A phenylalanine on a target helix is the most distinctive residue of this site, part of an aromatic cluster set among serines, with a strand and loops alongside. The target is a bacterial restriction endonuclease type IV Mrr domain-containing protein.

Target sequence: MQHEQSFADSFNSFMRSKAQQYGCSFHSFSVDGQDRDAGSDYVLTDANRFAMVEFKYTSRDLLSEKNKPRRLVLCKKLLARDDMRILHDKCHFVSWTEPPTMSVRTNIYRHEICTRAVFGAHCGLEADLANDATRAQAAVFAEEFFSGAGIRSLSLNDFQTYVAWVMAETSASSNTTLELLTHDPSAKELTLVRFSSLSQAHSWVQSHLPPPPTRRRGHSHGI

Starting 65-residue minibinder: GETLTIKIIRVGDLELVYRVFEKPDGVFYAILNSEMFFFPNRRSLEKYLRWARRELTREWRRLNS

This is the structural model for those sequences.
Amino acid sequence: MQHEQSFADSFNSFMRSKAQQYGCSFHSFSVDGQDRDAGSDYVLTDANRFAMVEFKYTSRDLLSEKNKPRRLVLCKKLLARDDMRILHDKCHFVSWTEPPTMSVRTNIYRHEICTRAVFGAHCGLEADLANDATRAQAAVFAEEFFSGAGIRSLSLNDFQTYVAWVMAETSASSNTTLELLTHDPSAKELTLVRFSSLSQAHSWVQSHLPPPPTRRRGHSHGI
Amino acid sequence: GETLTIKIIRVGDLELVYRVFEKPDGVFYAILNSEMFFFPNRRSLEKYLRWARRELTREWRRLNS
Repeated sequence: MQHEQSFADSFNSFMRSKAQQYGCSFHSFSVDGQDRDAGSDYVLTDANRFAMVEFKYTSRDLLSEKNKPRRLVLCKKLLARDDMRILHDKCHFVSWTEPPTMSVRTNIYRHEICTRAVFGAHCGLEADLANDATRAQAAVFAEEFFSGAGIRSLSLNDFQTYVAWVMAETSASSNTTLELLTHDPSAKELTLVRFSSLSQAHSWVQSHLPPPPTRRRGHSHGI
Repeated sequence: GETLTIKIIRVGDLELVYRVFEKPDGVFYAILNSEMFFFPNRRSLEKYLRWARRELTREWRRLNS
């Protein structure tokens, strides 16, 4: 049963609900076309900071990464680059449901995926199994993401650096631009908006933030 | 939009309080404390709630044995 898209949509709905609870902004952008080779289905932002998440329906579906040769390339490149591992661990996640409870889990992408259990005994990776010490419940992930502490998100510049590196190291194409899609929340009808860069998406988010609350001013004239 | 329902499972003095959201397409997600749960349809949700009641009953019996 293929419910991955419905799960991703529900996760995004959950994140929007949490943003409302915390008084924060939330936007999600689907990654389009060949750019999915970067290992993410969605880019998430609170308007200031960015992360990306790969969705799988269940823990069994995590193994499907073995069928994507560029994901093993990513895992190996991360072993060689300490600076990119630091960025990765703060912005690149995977999420799935855990049968039989159907609870939603998250982890750092490389901690869950970059293992011999996923890619095979001779893949050249160091870890046998997932690092489950960094798994988090969805509400904990949301709280940390919206805190702005930088453990679940990167600044625009650092996120651009990381994504550009991933695209350069794992893409078969010389074109390293990222295609992003979202819906315009201000439109009366469902309107799809497409961006060719993170800077465009960030600028669009900034122009669509709600106005700050206007403080009611006491009237000084009397009558 | 989403429809919110509160589902409470009680066994003795133990309880679980779920915030259950139904989406227009018949998909559900639920929140219990720090956990999110995803259900592709009502049948999956109801199967989970029956399982959760059985587990809470086992816990209650363990605490009262």

All structures and binding outcomes here come from computation, and none has been measured. Each step mutates the parent, meaning the best binder so far.

What happens with V27S, on the binder's third strand, where the valine only grazes target S6 and S10?

Prediction: Affinity is expected to rise sharply, and this variant becomes the parent. The new serine and binder D25 both hydrogen-bond to target S6, while binder P40 gains contact with target Y57. Some hydrogen bonds elsewhere are lost, but a small hydroxyl probably suits this polar patch better than valine does.

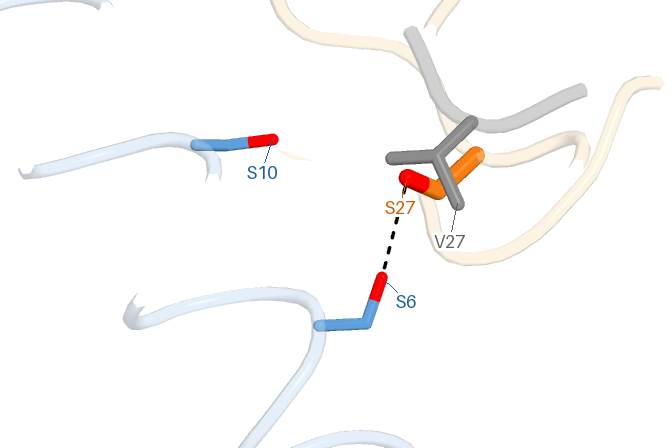
V27S beside target S6 and S10, with the old side chain gray, the new one orange and target residues blue. Only one of the repeated predictions is pictured each time, with dashes for its possible hydrogen bonds; the text goes by what most predictions agree on, which may be fewer bonds.

Binder F38, on the fourth strand, rests against target S6, F7, S10, Y57 and T97, with a backbone hydrogen bond to M102. What does F38T do?

Prediction: Modelled affinity falls steeply, and the binder can no longer be placed reliably. Threonine is probably too small to fill the ring's space.

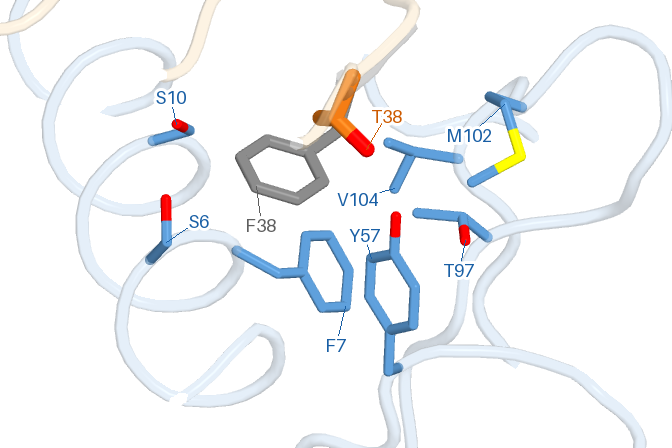
F38T with target S6, F7, S10, Y57, T97 and M102.

On the binder's second strand, K23 hydrogen-bonds to target S13. How does K23I fare?

Prediction: There is a large fall in predicted affinity. Isoleucine loses that bond and merely brushes target S10, perhaps because a shorter, branched chain cannot follow lysine's path.

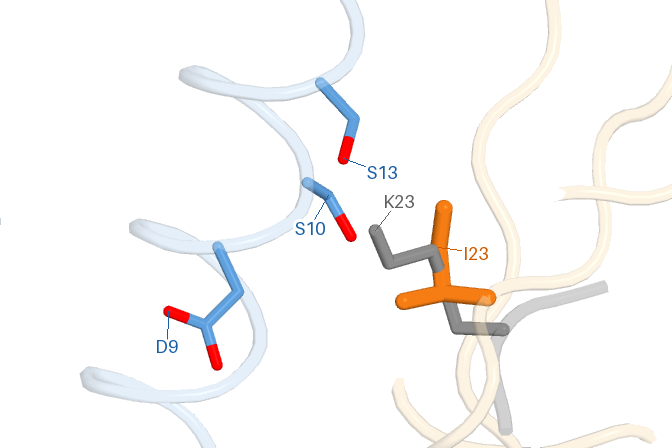
K23I near target D9, S10 and S13.

What about K23Y+F38V, which replaces both the lysine bonded to target S13 and the ring lying against target F7 and Y57?

Prediction: Computed affinity falls far below the parent's, with no dependable binding arrangement. Losing the ring is a plausible cause, given F38T, but this step cannot separate the mutations.

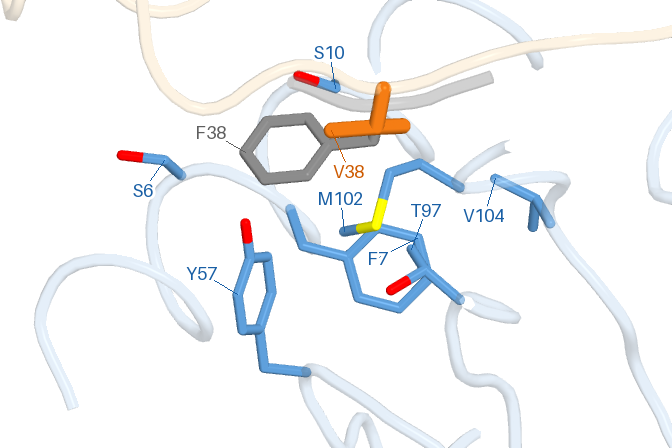
F38V with target S6, F7, S10, Y57, T97 and M102.

Binder E35, on the fourth strand, lies against target Q137, and W51, on the binder's helix, against target T101. What follows from E35L+W51Q?

Prediction: The pair lowers predicted affinity. Leucine still meets Q137, but glutamine finds no lasting partner, and hydrogen bonds shift elsewhere, with binder K23 releasing target S13. The lost tryptophan packing may matter, though either mutation could be responsible.

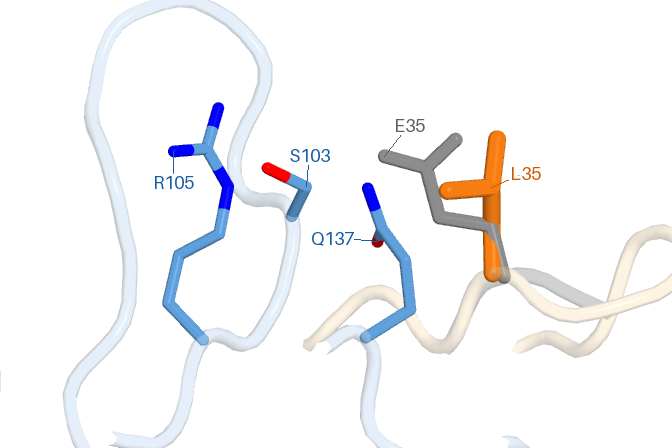
E35L beside target S103, R105 and Q137.

Binder loop residue S34 skims target Q137 and A139, while S44 on the binder's helix has no steady contact. What does S34D+S44E bring?

Prediction: Modelled affinity rises, and both mutations pass into the parent. The aspartate keeps the same faint contacts, the glutamate just reaches target Y57, and binder Y48 and W51 gain packing against target M102 and P100, respectively. The helix may sit more snugly, but neither mutation can be credited alone.

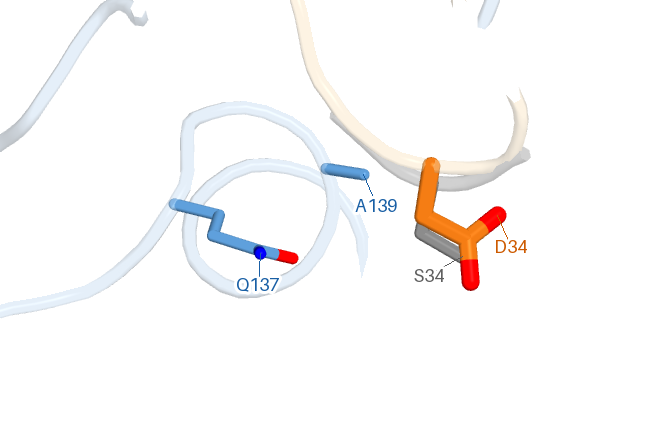
S34D next to target Q137 and A139.

In this parent, binder F38 contacts target S6, F7, S10 and Y57. How does F38T behave here?

Prediction: Once again predicted affinity falls sharply and the binder's placement becomes uncertain. The added acidic residues apparently cannot compensate for the missing ring.

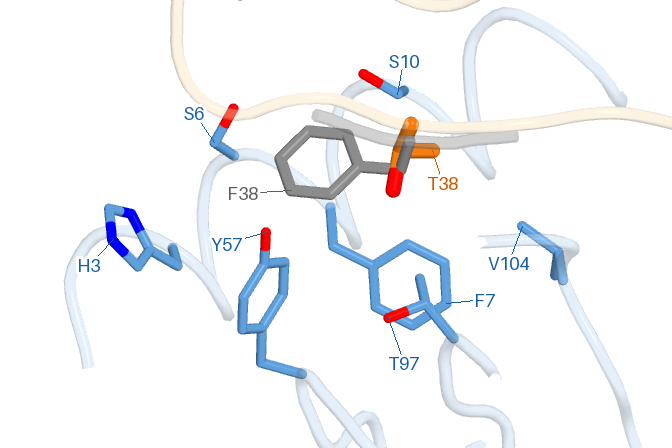
F38T among target H3, S6, F7, S10 and Y57.

What if K23M puts methionine in place of the lysine that hydrogen-bonds to target S13?

Prediction: Computed affinity holds about level, so the parent stays. Methionine lies along target D9 and S13, and binder Y29 picks up target F14. Packing by a long, flexible chain seems able to stand in for the charge and hydrogen bond.

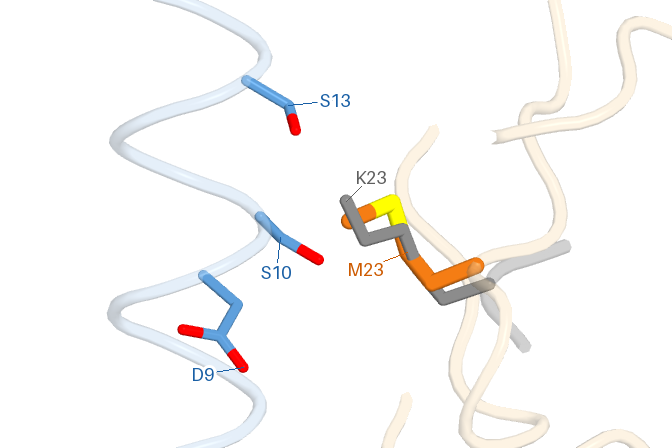
K23M near target D9, S10 and S13.

Binder Y29, on the third strand, leans on target S10 and S13. What is the effect of Y29S?

Prediction: A steep fall in affinity is expected. Serine scarcely reaches S10, and binder K23 loses its bond to S13. The broad ring probably covers the target helix in a way a small hydroxyl cannot.

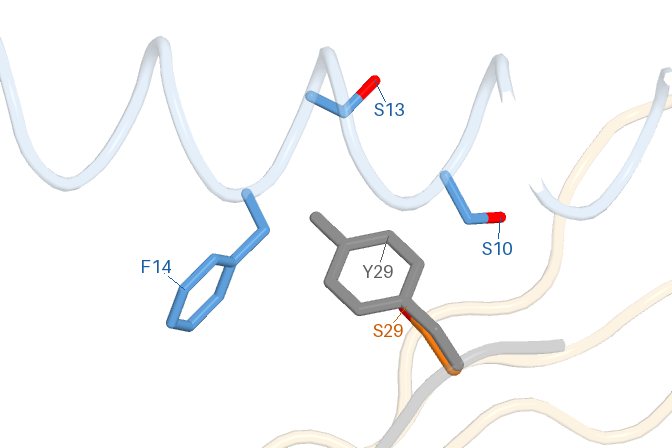
Y29S facing target S10, S13 and F14.

From a binder loop, D25 hydrogen-bonds to target S6. Where does D25S lead?

Prediction: Little changes in predicted affinity, and the parent is kept. The serine makes no steady contact, suggesting that this bond adds little, as is common where water competes for the same groups.

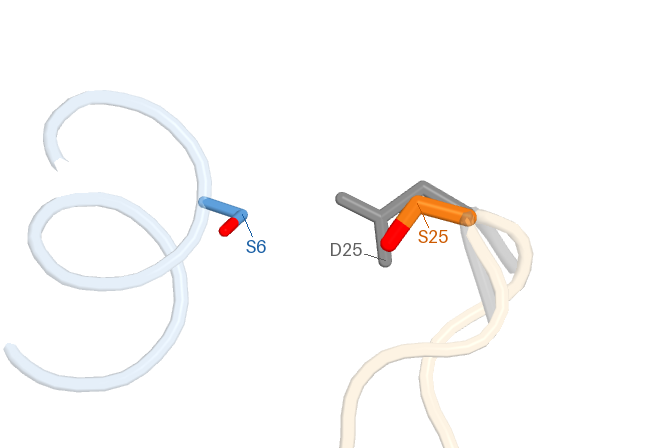
D25S beside target S6.

Binder F37, on the fourth strand, covers target T101, M102 and S103. What happens with F37L?

Prediction: Computed affinity rises, making this the new parent. Leucine packs against M102 alone, so its contacts do not explain the gain. The smaller side chain might let the binder and target strands settle together more easily.

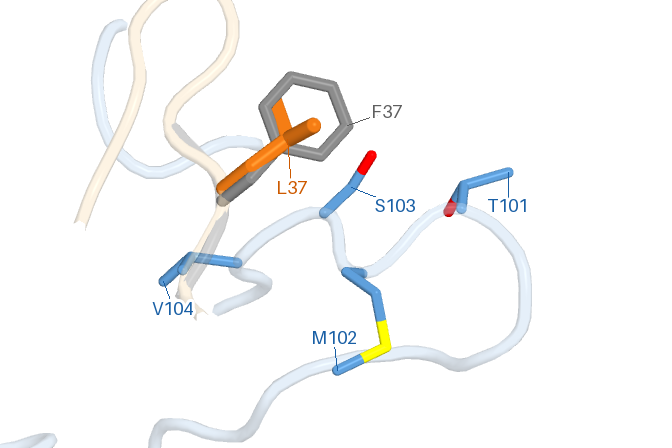
F37L along target T101, M102, S103 and V104.

Binder E35 now hydrogen-bonds to target S103 and Q137 and also rests against the latter. How does the shorter acid of E35D compare?

Prediction: Affinity is predicted to stay much the same, and the mutation is not carried forward. Aspartate keeps the S103 bond and Q137 packing but trades the Q137 bond for a salt bridge to target R105, possibly an even exchange.

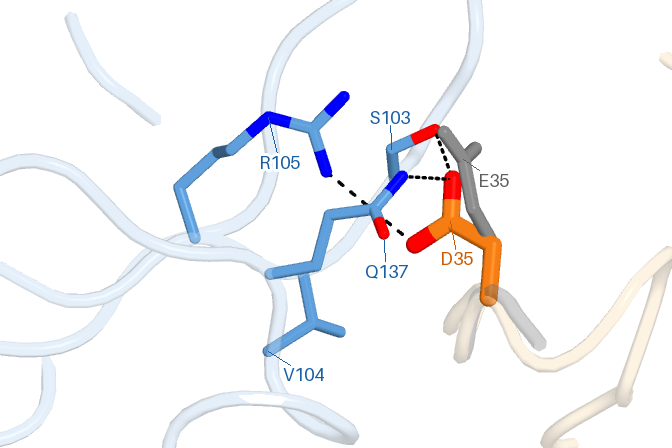
E35D with target S103, V104, R105 and Q137.

What does F38A do, putting a methyl group where the ring meets target S6, F7, S10 and Y57?

Prediction: Modelled affinity falls a long way. Alanine retains contact with F7 and the backbone bond to target M102, while binder K23 shifts from target S13 toward S6, D9 and S10. Backbone pairing seems insufficient without the ring's wider packing.

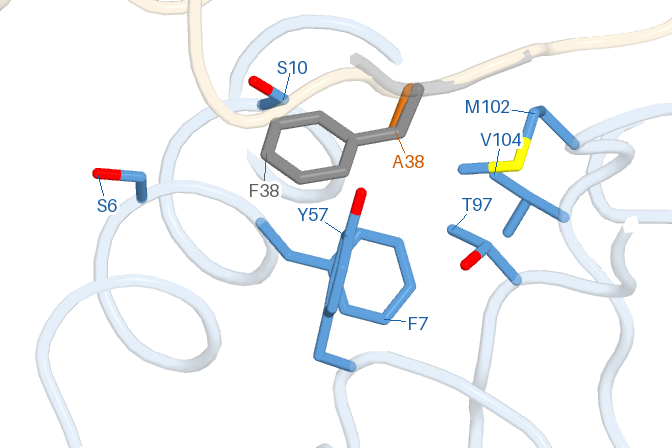
F38A with target S6, F7, S10, Y57 and M102.

On the fourth strand, binder M36 nestles among target S10, F11, F14, V104 and A138, and binder L37 touches target M102. What comes of M36F+L37V?

Prediction: The fall in computed affinity is large. Both positions keep their partners, while binder E35 loses packing against target Q137 and binder F38 gains target T97. These contacts hardly explain the result; a rigid ring may crowd the pocket, or valine may fit poorly.

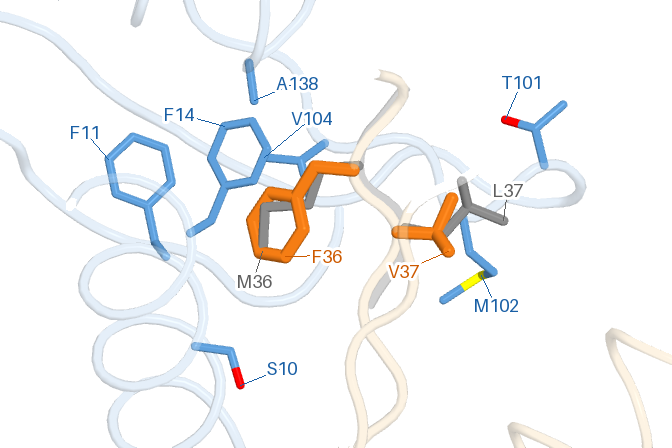
M36F+L37V with target S10, F11, F14, M102, V104 and A138.

Binder K23 hydrogen-bonds to target S13 and sits near the similarly charged target R16. How does K23Y fare alone?

Prediction: Expected affinity falls sharply, although tyrosine bonds to S13 and presses against target S10. Since methionine is tolerated and isoleucine is not, a slender, flexible shape probably matters more than the bond.

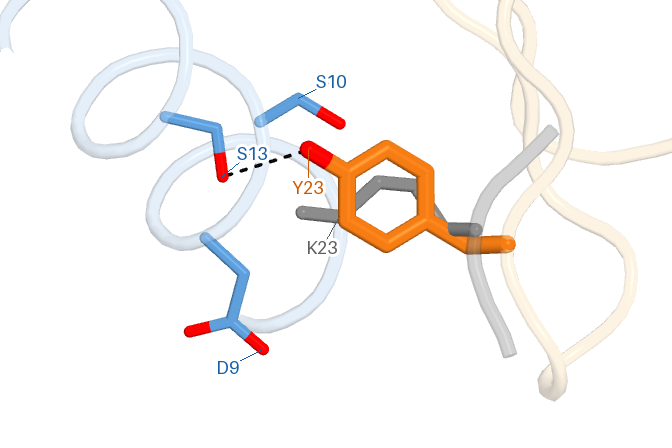
K23Y near target D9, S10 and S13.

What about F38I, which offers target S6, F7, S10 and Y57 a branched hydrocarbon in place of the ring?

Prediction: Affinity falls steeply in the model, leaving no trustworthy placement. Hydrophobicity alone appears unable to replace phenylalanine's size and flat shape.

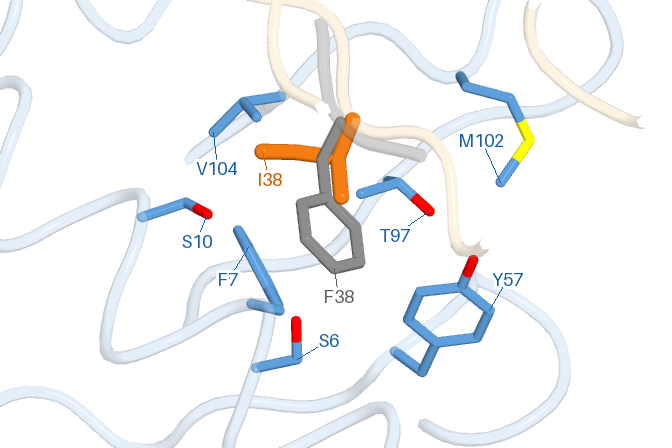
F38I with target S6, F7, S10, Y57 and M102.

What does M36S do, where methionine reaches target S10, F11, F14, V104 and A138 and pairs its backbone with V104?

Prediction: A large fall in predicted affinity follows, and the binding geometry is left in doubt. A short polar side chain would probably leave this mostly hydrophobic pocket empty.

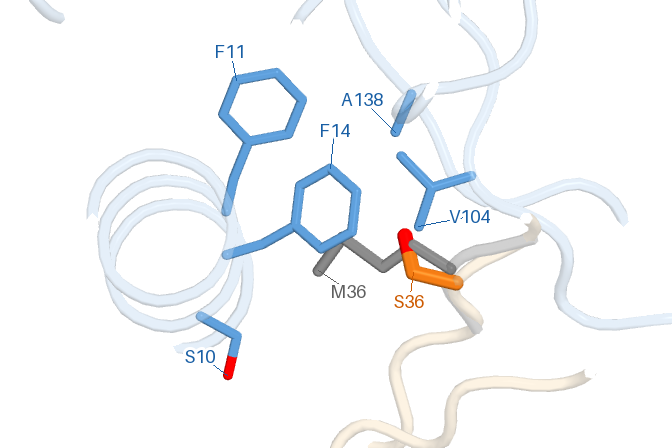
M36S laid onto the parent's pose, with target S10, F11, F14, V104 and A138.

The best design overall carries V27S+S34D+F37L+S44E, with predicted affinity far above the start and a confidently modelled interface.

Final sequence: GETLTIKIIRVGDLELVYRVFEKPDGSFYAILNDEMLFFPNRRELEKYLRWARRELTREWRRLNS

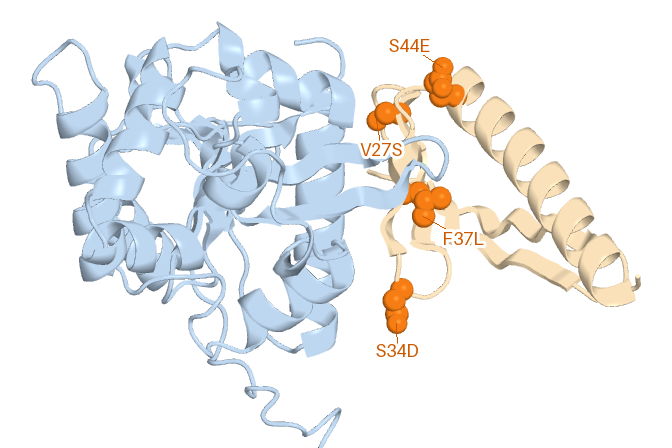
The final complex, with the target pale blue, the binder pale orange and side chains that differ from the start as orange spheres.

The predictions favor a binder whose fourth strand pairs its backbone with target M102 and V104 and supplies the main hydrophobic anchors: methionine at 36, reaching target F11 and F14, and phenylalanine at 38, against target F7 and Y57. Between them, at 37, leucine is preferred to phenylalanine.

Facing the target helix, they favor a small polar serine at binder position 27, a broad tyrosine at 29, and a long, unbranched lysine or methionine at 23. Acidic residues at 34 and 44 help as a pair, with binder Y48 and W51 covering target P100 to M102. There is room for serine at 25 and either acid at 35.

The changes to avoid, by these predictions, are small or branched replacements at 38, serine at 29 or 36, isoleucine or tyrosine at 23, and the combinations M36F+L37V and E35L+W51Q.